The target is the RCK C-terminal domain of Ktr system potassium uptake protein A from Bacillus subtilis.

Target sequence: ENVLNYIDLSDEYSIVELLATRKLDSKSIIDLNVRAKYGCTILAIKHHGDICLSPAPEDIIREQDCLVIMGHKKDIKRFENEGM

Starting minibinder: SKEARKKFYEKMLLIVEVFLAAVKKYKKKGSLNQIKQLKENAKDYVKVIKDYDPDFDMELKEVDDKDEEDEFDKIEKYASELIDFLNEKIKNQ

All structures and binding outcomes here come from prediction, not measurement.

## Design 1: positions 12, 34 and 45

Once Met12Trp + Gln34Val + Tyr45Ile is introduced, the minibinder becomes a far weaker binder in the prediction. In the starting design, Met12 rests on target Leu9, Gln34 on target Pro57, and Tyr45 on target Leu43 and Met70. The variant cannot be placed reliably, perhaps because reshaped side chains fit these nonpolar surfaces poorly. The start remains the parent sequence.

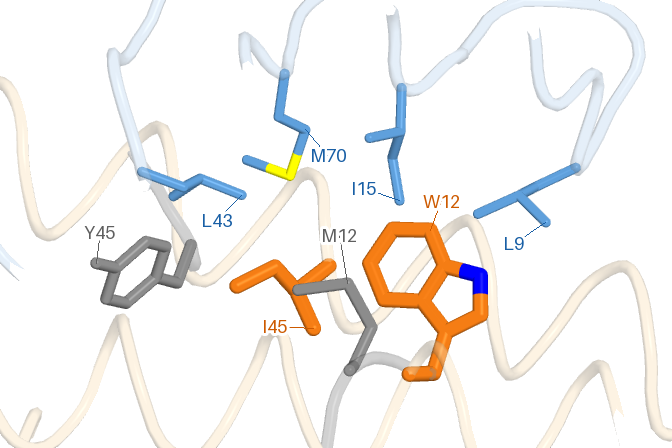
Met12Trp and Tyr45Ile near target Leu9, Ile15, Leu43 and Met70, with old side chains gray, new ones orange and target residues blue. Dashes in these pictures mark polar contacts in a single prediction; the discussion ignores those that don't recur across predictions.

## Design 2: positions 34 and 37

With Gln34Asn + Gln37Glu, the binder's predicted hold on the target tightens. Residue 34 shifts from target Pro57 to Ala56. Residue 37 trades a hydrogen bond to the target's Pro55 backbone for a salt bridge with its Arg35, and binder Asn33 gains a hydrogen bond to target Glu58. These polar pairings may explain the gain, and both swaps are kept.

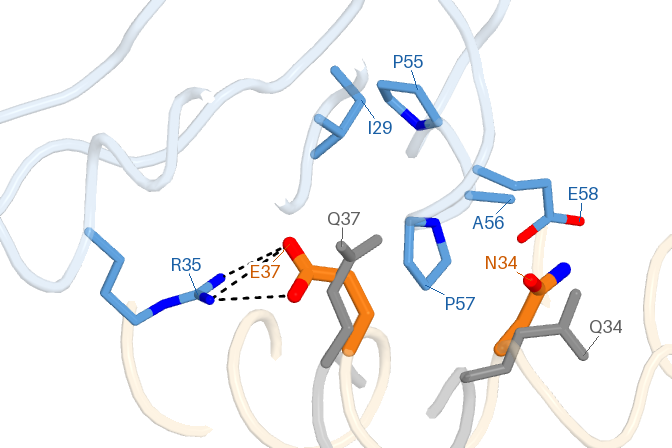
Gln37Glu and Gln34Asn beside target Arg35 and Pro55 through Glu58.

## Design 3: positions 11, 18, 37 and 41

Once Lys11Arg + Val18Leu + Glu37Ser + Asn41Asp is in place, the binder is expected to bind slightly more tightly. Arg11 and Leu18 preserve their predecessors' contacts. Ser37 gives up the salt bridge to target Arg35, while Asp41 forms one in place of a hydrogen bond, plausibly compensating. All four swaps enter the parent sequence.

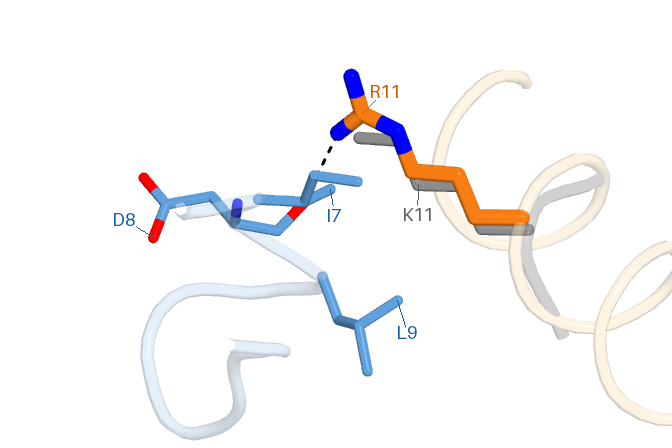
Lys11Arg beside target Ile7, Asp8 and Leu9.

## Design 4: positions 76 and 80

According to the prediction, Glu76Ile + Ser80Asn makes the binder no better or worse at holding the target. Both positions lie in helix 4, without lasting target contact before or after, which probably explains the indifference. Neither swap is kept.

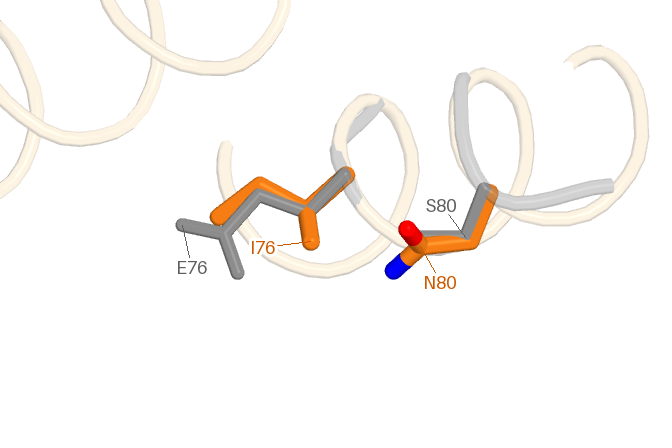
Glu76Ile and Ser80Asn, with no target residue near enough to draw.

## Design 5: positions 26, 32 and 85

The Tyr26Lys + Leu32Tyr + Phe85Tyr variant is modelled to engage the target about as strongly as the parent sequence does. Lysine, like tyrosine, donates a hydrogen bond from position 26 to the target's Ser54 backbone, suggesting the ring is dispensable. The other positions stay off the interface, and the parent sequence stands.

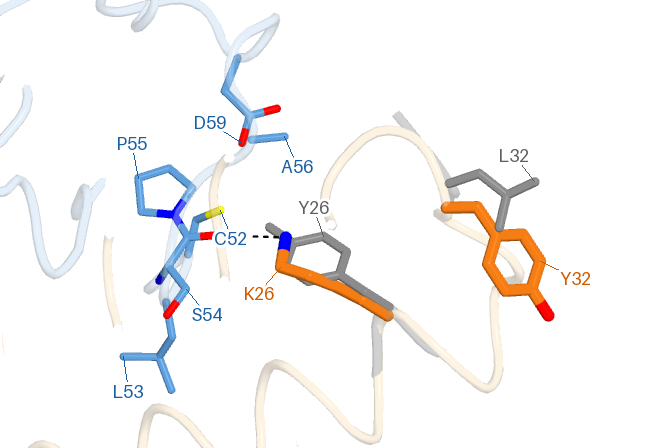
Tyr26Lys and Leu32Tyr with target Cys52 through Ala56.

## Design 6: positions 18, 40, 45 and 47

Model output for Leu18Tyr + Glu40Leu + Tyr45Phe + Lys47Asn: essentially unaltered binding. Residues 18 and 40 still lie against target Leu53 and Arg35, respectively. Phe45 still covers target Leu43 and Met70, so the hydroxyl seems unnecessary. Target Tyr13 loses a glancing contact with binder residue 47 and a hydrogen bond from binder Asp51. Nothing is carried forward.

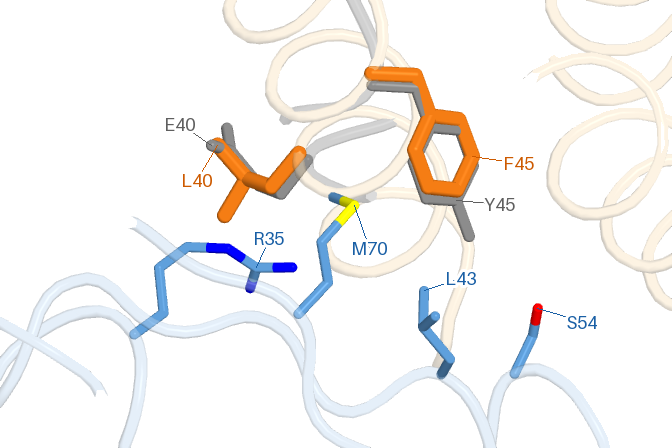
Tyr45Phe and Glu40Leu near target Arg35, Leu43 and Met70.

## Design 7: positions 22 and 52

Once Ala22Arg + Tyr52Asn is introduced, predicted binding becomes far weaker. Arg22 hydrogen-bonds to the backbone of target Leu53, and Asn52 to target Ser10, where the old residues simply packed. However, binder Phe8, Ile15 and Leu18 lose their respective contacts with target Ser10, Ile15 and Leu53. The long arginine may lever helix 1 away, costing more than the new bonds repay. Both swaps are dropped.

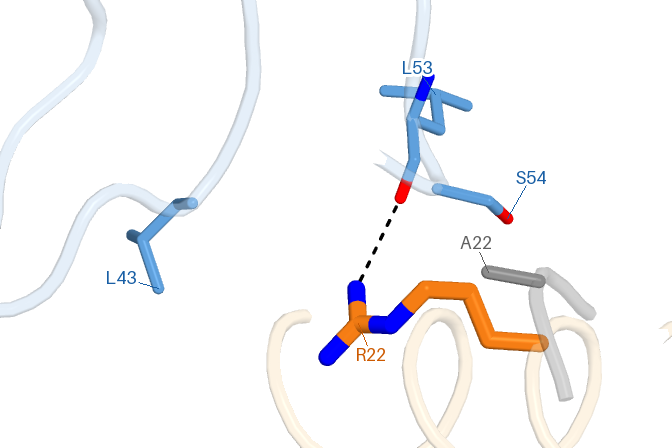
Ala22Arg beside target Leu43, Leu53 and Ser54.

## Design 8: positions 8, 19, 34 and 40

With Phe8Leu + Phe19Tyr + Asn34Ile + Glu40Gln, the computed hold loosens sharply. In the parent sequence, which is retained, Phe8 covers target Leu9 and Ser10, Phe19 grazes target Ser54, Asn34 meets target Ala56 and Pro57, and Glu40 leans on target Arg35. The variant has no dependable binding geometry, so its contacts cannot identify the cause.

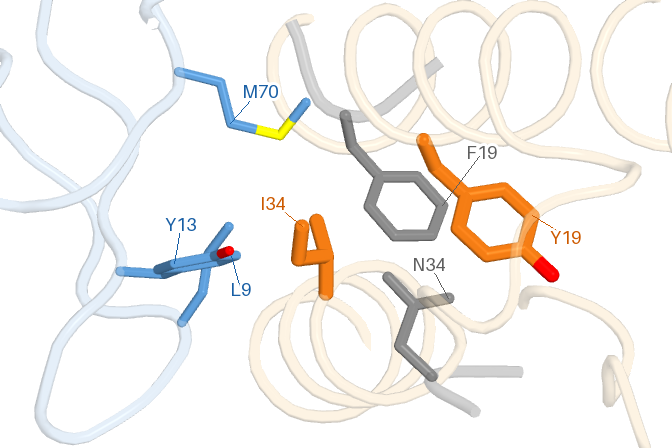
Asn34Ile and Phe19Tyr with target Leu9, Tyr13 and Met70, the old binder overlaid on the new pose.

## Design 9: positions 37, 66 and 85

Carrying Ser37Glu + Lys66Ser + Phe85Tyr, the binder is predicted to bind much as before. Glu37 regains its salt bridge to target Arg35, perhaps redundantly, since binder Asp41 and Asp44 already pair with that charge. Binder Asn33 and Asp51 lose hydrogen bonds to the target, and positions 66 and 85 remain outside the interface. The parent sequence stays.

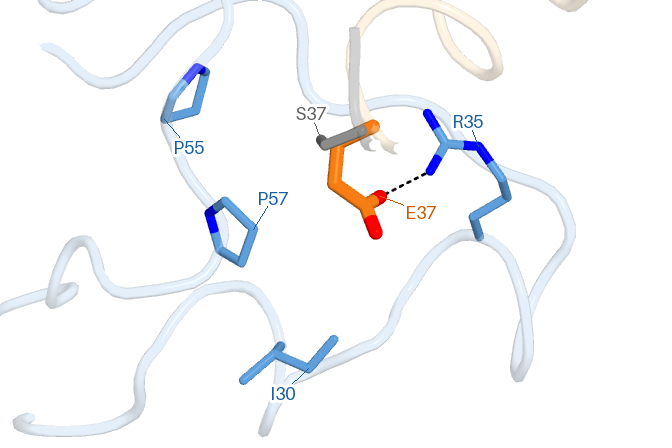
Ser37Glu near target Arg35, Pro55 and Pro57.

## Design 10: positions 8 and 25

According to the prediction, Phe8Leu + Lys25Trp makes the binder much worse at holding the target. Leu8 reaches target Leu9 but no longer Ser10, and binder Asn33 loses its bond to target Glu58. Residue 25 makes no persistent contact in either form, so the missing ring is the likelier cause, though it is not tested alone. The swaps are discarded.

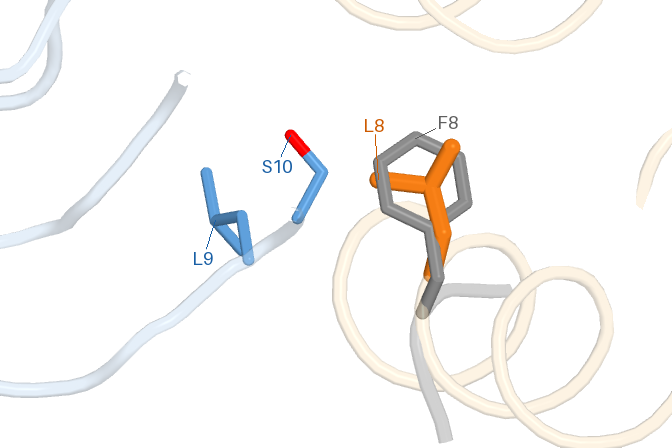
Phe8Leu beside target Leu9 and Ser10.

## Design 11: positions 22, 40, 41 and 48

The Ala22Tyr + Glu40Gln + Asp41Gly + Val48Trp variant is computed to engage the target far less strongly than the parent sequence, and is set aside. Its placement is uncertain. Large rings may crowd the sites where Ala22 meets target Leu53 and Val48 meets target Tyr13 and Met70, while the other swaps strip negative charge from around target Arg35.

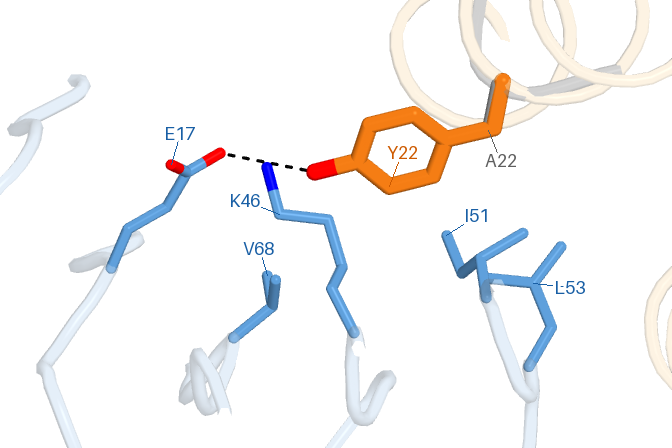
Ala22Tyr with target Ile51, Leu53 and Val68, the old binder overlaid on the new pose.

## Design 12: positions 37, 70 and 85

Model output for Ser37Gln + Asp70Glu + Phe85Tyr: binding is about the same. Gln37 keeps serine's contact with target Pro57 and adds a hydrogen bond to the target's Pro55 backbone, while binder Glu40 gains a salt bridge to target Arg35. The other swaps lie off the interface. The added contacts bring no evident benefit, and the parent sequence is unchanged.

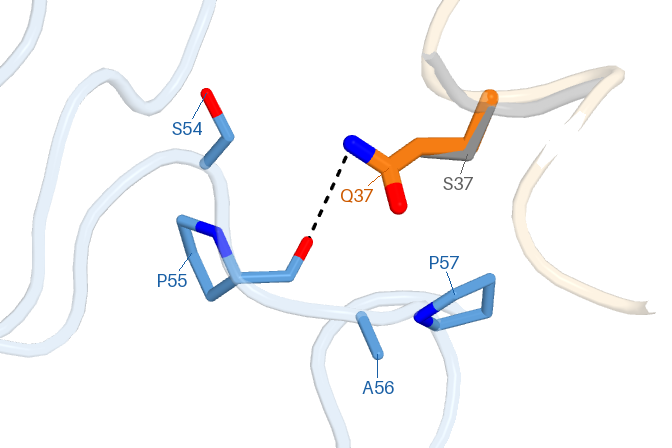
Ser37Gln beside target Ser54 through Pro57.

## Design 13: positions 37, 45 and 85

Once Ser37Gln + Tyr45Phe + Phe85Lys is introduced, predicted binding becomes tighter, and this design becomes the parent sequence. Gln37 again bonds to the target's Pro55 backbone, Phe45 keeps tyrosine's nonpolar partners, target Leu43 and Met70, and residue 85 stays clear of the interface. Ser37Gln and Tyr45Phe each appear in an earlier neutral design, so their combination or an indirect effect of Lys85 may be responsible. The contacts do not settle which.

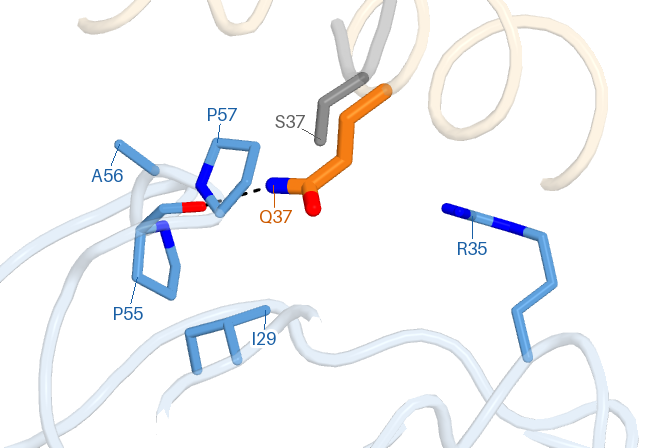
Ser37Gln near target Arg35, Pro55, Ala56 and Pro57.

## Design 14: positions 11, 26, 40 and 48

With Arg11Leu + Tyr26Val + Glu40Tyr + Val48Trp, the modelled hold loosens greatly, and no trustworthy complex emerges. Leucine and valine side chains cannot replace the hydrogen bonds from Arg11 to the target backbone at Asp8, or from Tyr26 to that at Ser54 and Ala56. Tyr40 removes a charge beside target Arg35, and Trp48 may crowd target Tyr13 and Met70. None is kept.

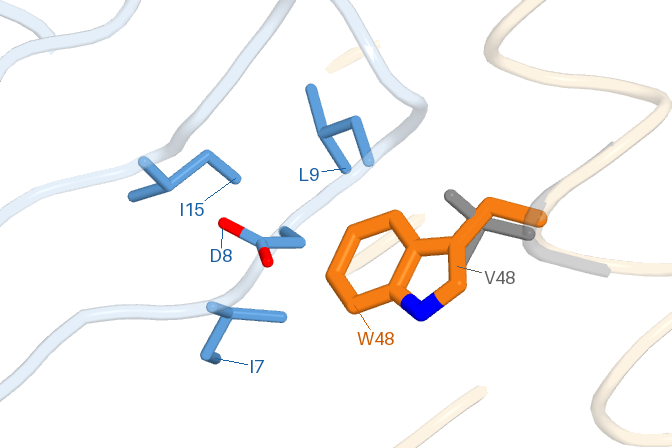
Val48Trp with target Ile7, Asp8, Leu9 and Ile15, the old binder overlaid on the new pose.

## What the target favors

Design 13 is the best overall, with a confidently modelled interface and far better predicted binding than the start.

Final sequence: SKEARKKFYERMLLIVELFLAAVKKYKKKGSLNNIKQLKEDAKDFVKVIKDYDPDFDMELKEVDDKDEEDEFDKIEKYASELIDKLNEKIKNQ

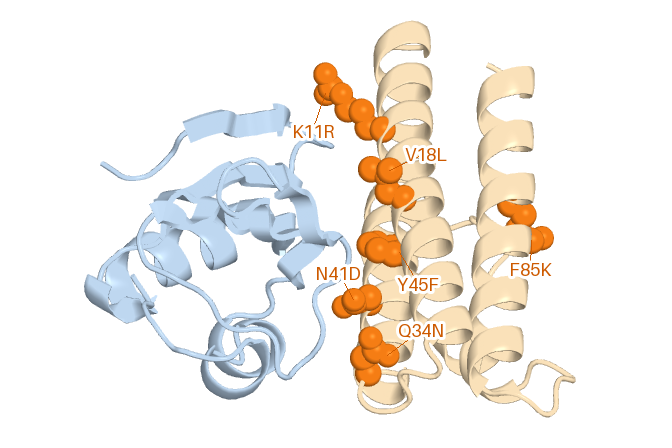
The final complex, with the target pale blue, the binder pale orange and side chains that differ from the start as orange spheres.

Along binder helix 1, the predictions favor nonpolar side chains: Phe8 and Met12 on target Leu9, Ile15 on the target's own Ile15, and Leu18 and a small Ala22 on target Leu53. Long hydrogen-bond donors at binder positions 11 and 26 reach the target backbone.

In and just before helix 2, they favor Asn34 and Gln37 against the target's Pro55 to Pro57 loop, although position 37 also accepts serine or glutamate. Acidic Asp41 and Asp44 pair with target Arg35, an aromatic residue at 45 covers target Leu43 and Met70, and compact Val48 fits against target Tyr13 and Met70.

The predictions disfavor shrinking binder Phe8, adding bulk at 22 or 48, stripping the acids facing target Arg35, and removing the donors at 11 and 26, though each warning rests on swaps made in combination.